# Substitutions in a nanobody against an SH3 domain-containing protein

The target is an SH3 domain-containing protein from Acetobacteraceae.

Target sequence: MSPAELDRLSAQRQAEIGSRDWGAPVAAAPEAPPLPLKDPATCMSPRTEFETLYAGPSKHAKKIGVALPQLAVTTTTSGEWTRIIRGQGRYAWIPTADVLPWHSTTVTAGTRCTVAGIRPSDGMVVFSYQQ

Starting nanobody: QVQLVESGGGLVQAGGSLRLSCVVSGSVSVFDFLGWYRQAPGKQRELVAAIAYDGQIAYVDSVKGRFTISKDNAKKTVYLQMNSLKPEDTADYFCNLQLDFDIENQVWGQGTQVTVSS

Backbone model:
Amino acid sequence: MSPAELDRLSAQRQAEIGSRDWGAPVAAAPEAPPLPLKDPATCMSPRTEFETLYAGPSKHAKKIGVALPQLAVTTTTSGEWTRIIRGQGRYAWIPTADVLPWHSTTVTAGTRCTVAGIRPSDGMVVFSYQQ
Amino acid sequence: QVQLVESGGGLVQAGGSLRLSCVVSGSVSVFDFLGWYRQAPGKQRELVAAIAYDGQIAYVDSVKGRFTISKDNAKKTVYLQMNSLKPEDTADYFCNLQLDFDIENQVWGQGTQVTVSS
């Protein structure tokens, strides 16, 4: 994905984004526990740091983002592609060969990652990390 | 509107250190990650460090162990501590906020130049 493409796309979307205070943790009420996922998901990692994610199960599909170390990998596949949960009801696709056991070089060895569910307040995927 | 303003770039000798800062102003809704990209002359812009919405951190291999991304929520500031700098780290560095799960939804800073002399 080119920087020029990223810049153009970002400008188009900025006017559509609602707002939420960043870094202002106003602890109003306790968060509700995560909601269960309709489709089970496993916490996994991409083969390559910041690997491209696709809108469909094809190298010709629209590129829609980059992977971070934790992926919520579903059991849904199409050909050699695996579907992951992005949050807020969104999905992405990654080549099945590029889905590896979860790992991160920024955490203690032996840390486990699981998908705990969906955060009710904003629909984000909740990952849980245990040593 | 959300704005990102970088600072802290400059000229430094190889082996030296710099700390880049990115001040975030405005209100942010749901986001995927906060990141630092860099673009060297004649190269494509590359993501080198990111903090996910859940606090997990990732780096590209070429900077692991030398660069540290962090944030200070009270100051609404994202940092990139760059140690053991090499001439190949010379680039424009850009702060980025990936707002939702569509690459079209990003906010960019203006960039800050880092030059590492041999």

Every structure and outcome here is a computer prediction, and none is measured in an assay.

1. What is the expected affinity change for Y59R+D102L? In the starting binder, our first template (numbered sequentially, as is the target), Y59 in CDR2 rests against target T106, and D102 in CDR3 grazes target K62, I64 and R90. The prediction is a large decrease. The mutant cannot be placed reliably on the target. Losing an aromatic contact could be responsible, as could removing a negative charge beside two basic residues.

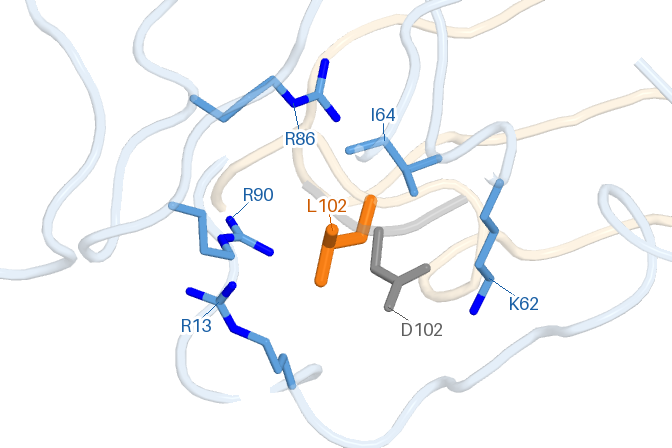
Binder D102L near target K62, I64, R86 and R90, with the old side chain gray, the new one orange and target residues blue. These views use one predicted model apiece and draw its polar contacts as dashes; a bond that most other predictions lack is treated as absent in the text.

2. If the template acquires S29N+Y59V, which way does binding move? Binder S29 in CDR1 has no consistent partner, while Y59 leans on target T106. Predicted binding moves sharply downward, and no dependable complex emerges. Valine may be too short to replace the tyrosine ring. Two poor mutants now share the loss of Y59, although neither tests it alone.

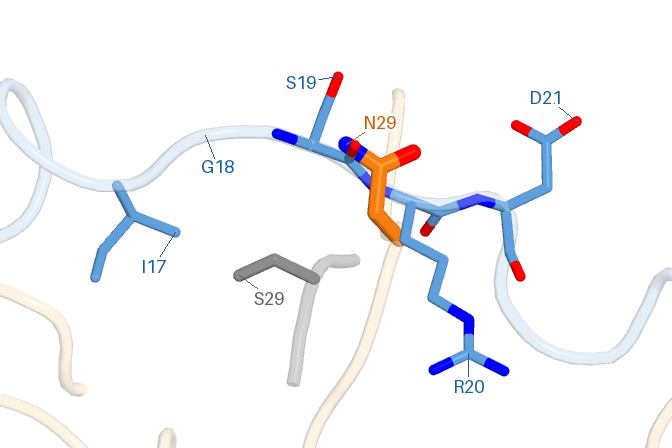
Binder S29N, overlaid on the template's pose, with target I17 through D21.

3. Should I prioritize F33M+I57F when choosing binders to make? Binder F33 in CDR1 sits against target V66 and L68, and I57 in CDR2 both touches target T106 and hydrogen-bonds to it through the backbone. No, predicted binding falls steeply. The mutant's position is uncertain. Both substitutions stay hydrophobic, so shape may be the problem: a flat ring becomes a flexible chain, and a branched side chain becomes a bulky ring.

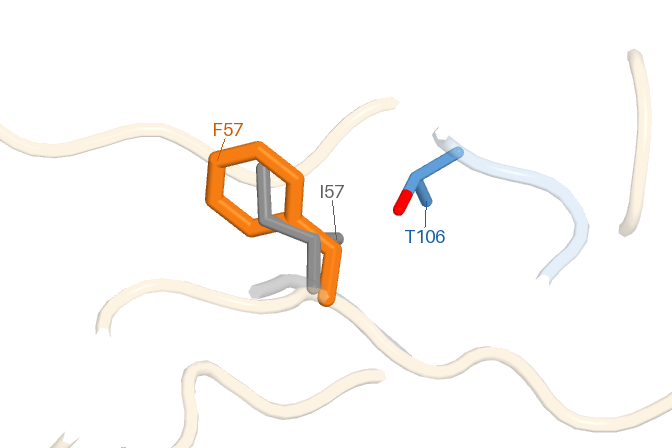
Binder I57F beside target T106.

4. Is the effect of V28Y+F31S on affinity positive, negative or null? Both sit in the binder's CDR1, where V28 brushes target W22 and F31 lies against it. The computed effect is strongly negative, with no trustworthy structure to inspect. Serine cannot offer tryptophan the nonpolar surface that phenylalanine does, but crowding by the larger tyrosine is also possible.

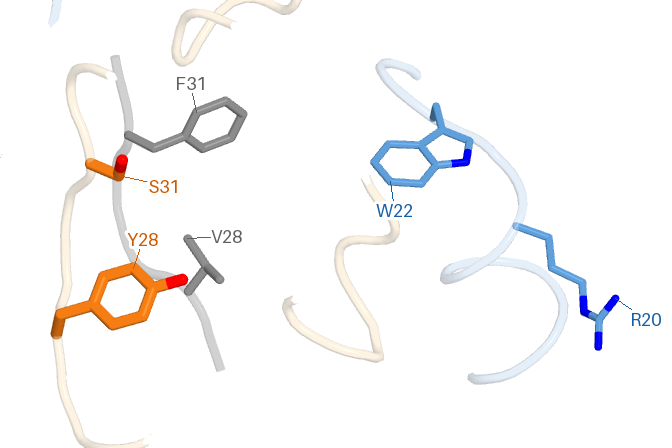
Binder V28Y+F31S with target R20 and W22.

5. Will S29F+Y53F let the binder engage the target more strongly? Binder S29 makes no lasting contact, whereas Y53 in CDR2 nestles against target M124 and V125 and hydrogen-bonds to the V125 backbone. No, it is predicted to engage far less strongly. The binding mode is unresolved. Phenylalanine lacks the hydroxyl that probably makes that bond, though the new bulk at position 29 may also hurt.

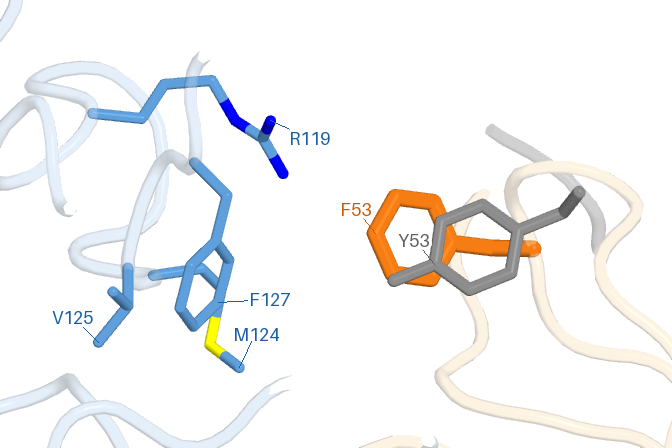
Binder Y53F among target R119, M124, V125 and F127.

6. What affinity change should we expect from A52V+I103K? Binder A52 in CDR2 lightly contacts target L68 and Q70, and I103 in CDR3 lies against target I64, their backbones joined by a hydrogen bond. Expect a large decrease. No convincing complex forms in the model. Lysine may be unwelcome at a hydrophobic contact near target K63 and R90, or valine may not fit where alanine does.

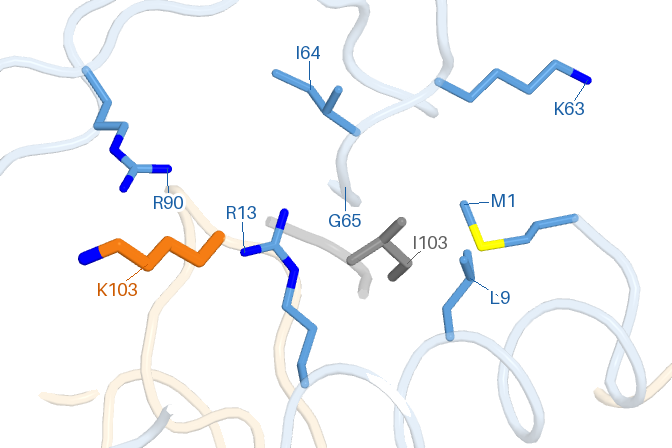
Binder I103K, overlaid on the template's pose, near target K63, I64, G65 and R90.

7. Suppose the template takes on S27Y+L99A: where does binding go? Binder S27 in CDR1 just reaches target D21, and L99 in CDR3 has no regular contact with the target. It goes far downward in the prediction, leaving the binder's placement unclear. The original contacts do not explain this, though the leucine might support the shape of CDR3.

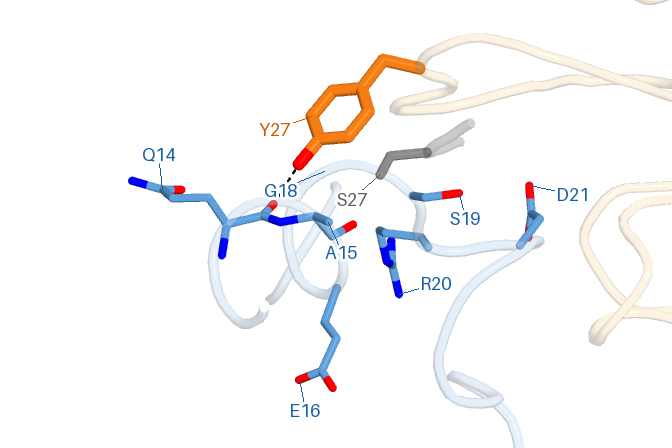
Binder S27Y near target E16, S19, R20 and D21.

8. Does E104L deserve priority? Binder E104 in CDR3 forms a salt bridge with target K62. No, computed binding drops a long way. The leucine only skims K62, the binder shifts, and its framework residue V78 loses contact with target W22. Because this substitution comes alone, it points fairly directly to the value of an acidic partner for that lysine.

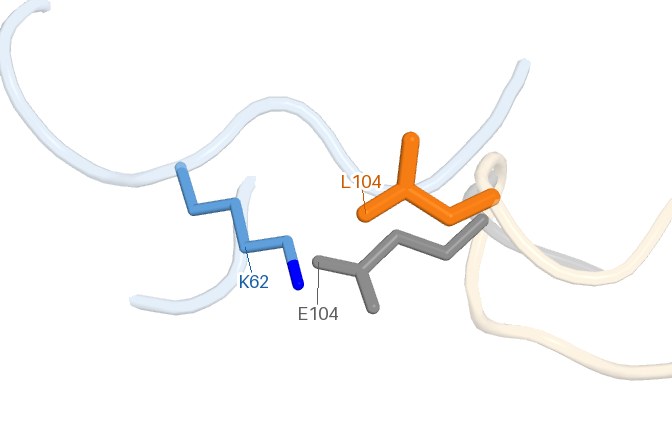
Binder E104L beside target K62, with the old binder overlaid on the new pose.

9. Is L34W positive, negative or neutral for affinity? Binder L34 in CDR1 rests against target W22. The predicted effect is positive, and this mutant replaces the starting design as the template. W34 keeps the W22 contact while the binder repositions, separating its V30 from target D122 and its V78 from W22. A broad aromatic ring may suit the target's tryptophan better than leucine does, although the contacts alone do not account for the gain.

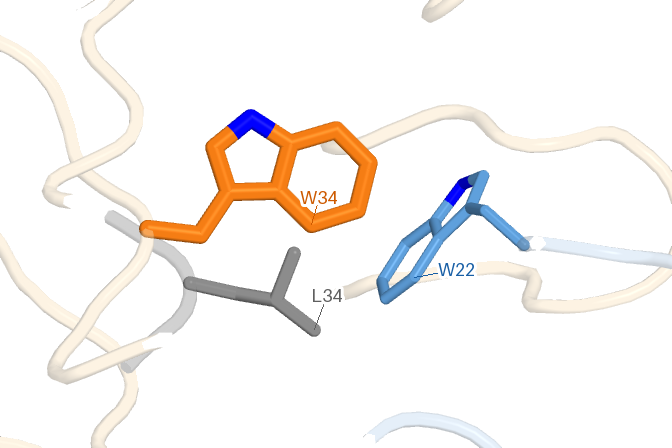
Binder L34W next to target W22.

10. Will adding D54N give the template a stronger hold? Binder D54 in CDR2 hydrogen-bonds to target Y129. No, the modelled hold is much weaker, and the mutant finds no reliable orientation. Asparagine is nearly the same size as aspartate, so the charge or the stronger hydrogen-bond acceptance of the carboxylate probably matters here.

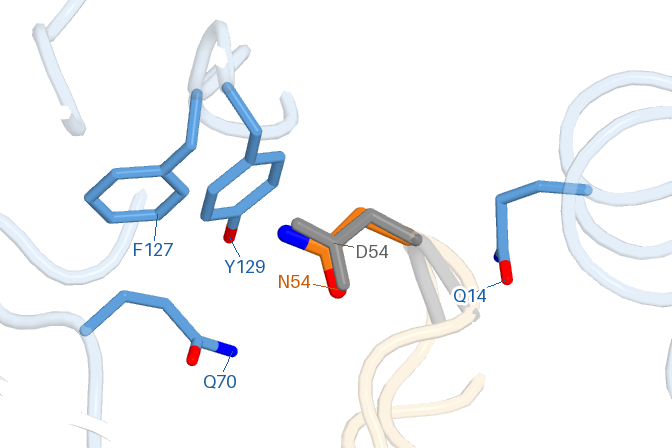
Binder D54N, overlaid on the template's pose, with target Q14, Q70, F127 and Y129.

11. How is affinity expected to change with A58W? Binder A58 in CDR2 is tucked against target F50 and P69. A large decrease is predicted. The resulting complex is too uncertain to read, but the likely cause is lack of room: where a methyl group already reaches the target, tryptophan could wedge the surfaces apart.

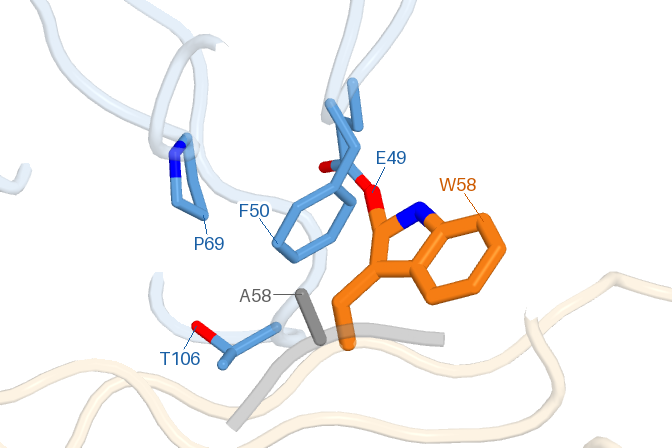
Binder A58W with target E49, F50, P69 and T106.

12. If the template picks up G55S, which direction does binding take? Binder G55 in CDR2 has no stable contact with the target. Predicted binding stays about flat, and the substitution is not carried forward. The binder shifts, but serine finds no steady partner either. The loop appears to tolerate a small side chain here without profiting from it.

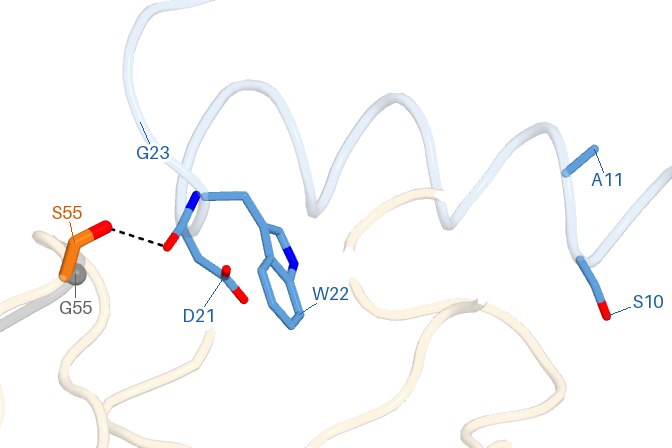
Binder G55S with target S10, A11, D21, W22 and G23.

13. Should D32S+D100E be high on my list to make? Binder D32 in CDR1 forms a salt bridge with target R86, and D100 in CDR3 grazes target Q88. No, predicted binding falls heavily. S32 merely brushes target L68, while E100 touches target M124 and makes a backbone hydrogen bond to target R90. As the binder shifts, its V30 and F33 gain contacts, but I57 loses its hydrogen bond to target T106, A58 leaves target P69, and D102 loses a salt bridge to target K62. The broken charge pairs plausibly outweigh the gains, though either substitution could drive the rearrangement.

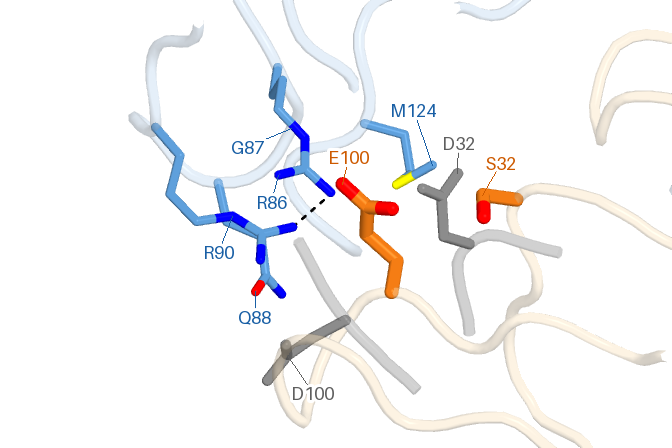
Binder D32S+D100E with target R86, G87, Q88, R90 and M124.

14. Is the effect of Y53Q+Y59R positive, negative or null? In the template, Y53 contacts target M124 and hydrogen-bonds to the backbone of target V125, while Y59 meets target T106. The effect on computed affinity is strongly negative, and no clear binding arrangement remains. Both replacements can form hydrogen bonds, but perhaps they cannot reproduce tyrosine's rigid shape and reach. Their separate costs are unknown.

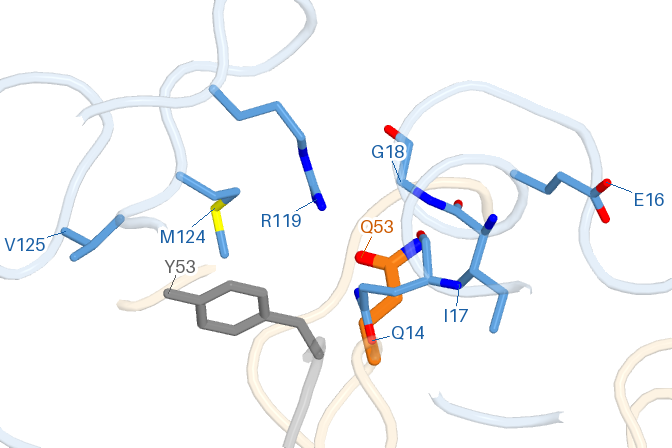
Binder Y53Q, overlaid on the template's pose, near target R119, M124 and V125.

15. Will G26Q+I103F let the binder grip more strongly? Binder G26 in CDR1 skims target W22, and I103 lies along target I64 and G65, sharing a backbone hydrogen bond with I64. Yes, predicted binding is stronger, and both substitutions join the template. Q26 has no persistent partner, whereas F103 keeps the backbone bond and spreads across target K63, I64, G65 and V66. The binder shifts so that its D54 adds a hydrogen bond to target Q70 and rests against target Y129, and its V30 trades target M124 for D122. The ring's wider coverage is a plausible explanation, but neither substitution is tested alone.

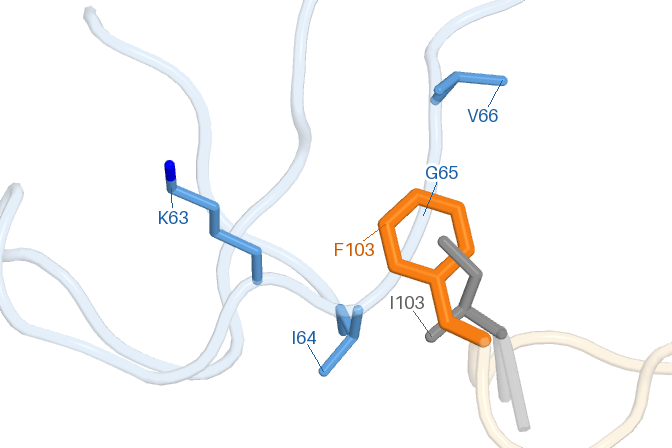
Binder I103F alongside target K63, I64, G65 and V66.

The best design overall carries G26Q+L34W+I103F. It has a confidently modelled interface and is predicted to bind far better than the starting nanobody.

Final sequence: QVQLVESGGGLVQAGGSLRLSCVVSQSVSVFDFWGWYRQAPGKQRELVAAIAYDGQIAYVDSVKGRFTISKDNAKKTVYLQMNSLKPEDTADYFCNLQLDFDFENQVWGQGTQVTVSS

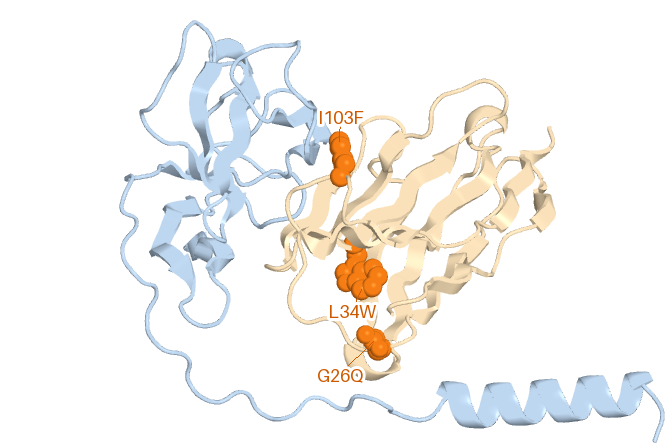
The final complex, with the target pale blue, the binder pale orange and the side chains that differ from the start as orange spheres.

So what does this target want from a binder? The predictions favor acidic side chains facing its basic residues. In the final complex, binder D32 pairs with target R86, D102 with target K62 and R90, and E104 with target K62. They also favor aspartate at binder position 54, which hydrogen-bonds to target Q70 and Y129. The evidence is cleanest for D54 and E104, since each is replaced on its own.

Around those polar contacts, the predictions favor aromatic rings: binder F33 against target V66 and L68, Y53 at target M124 and V125, Y59 at target T106, F101 over target R86 to Q88 and M124, and F103 along target K63 to V66. That support comes from modelled contacts and paired substitutions, and F101 is never varied. Tryptophan at binder position 34 helps by itself, although its contact with target W22 is not among the main ones in the final complex.

The predictions also favor keeping binder A58 small against target F50 and P69, and preserving the backbone hydrogen bonds at binder positions 57 and 103. They argue against neutralizing the interface acids, trading away the CDR2 tyrosines, or adding bulk where the fit already appears snug.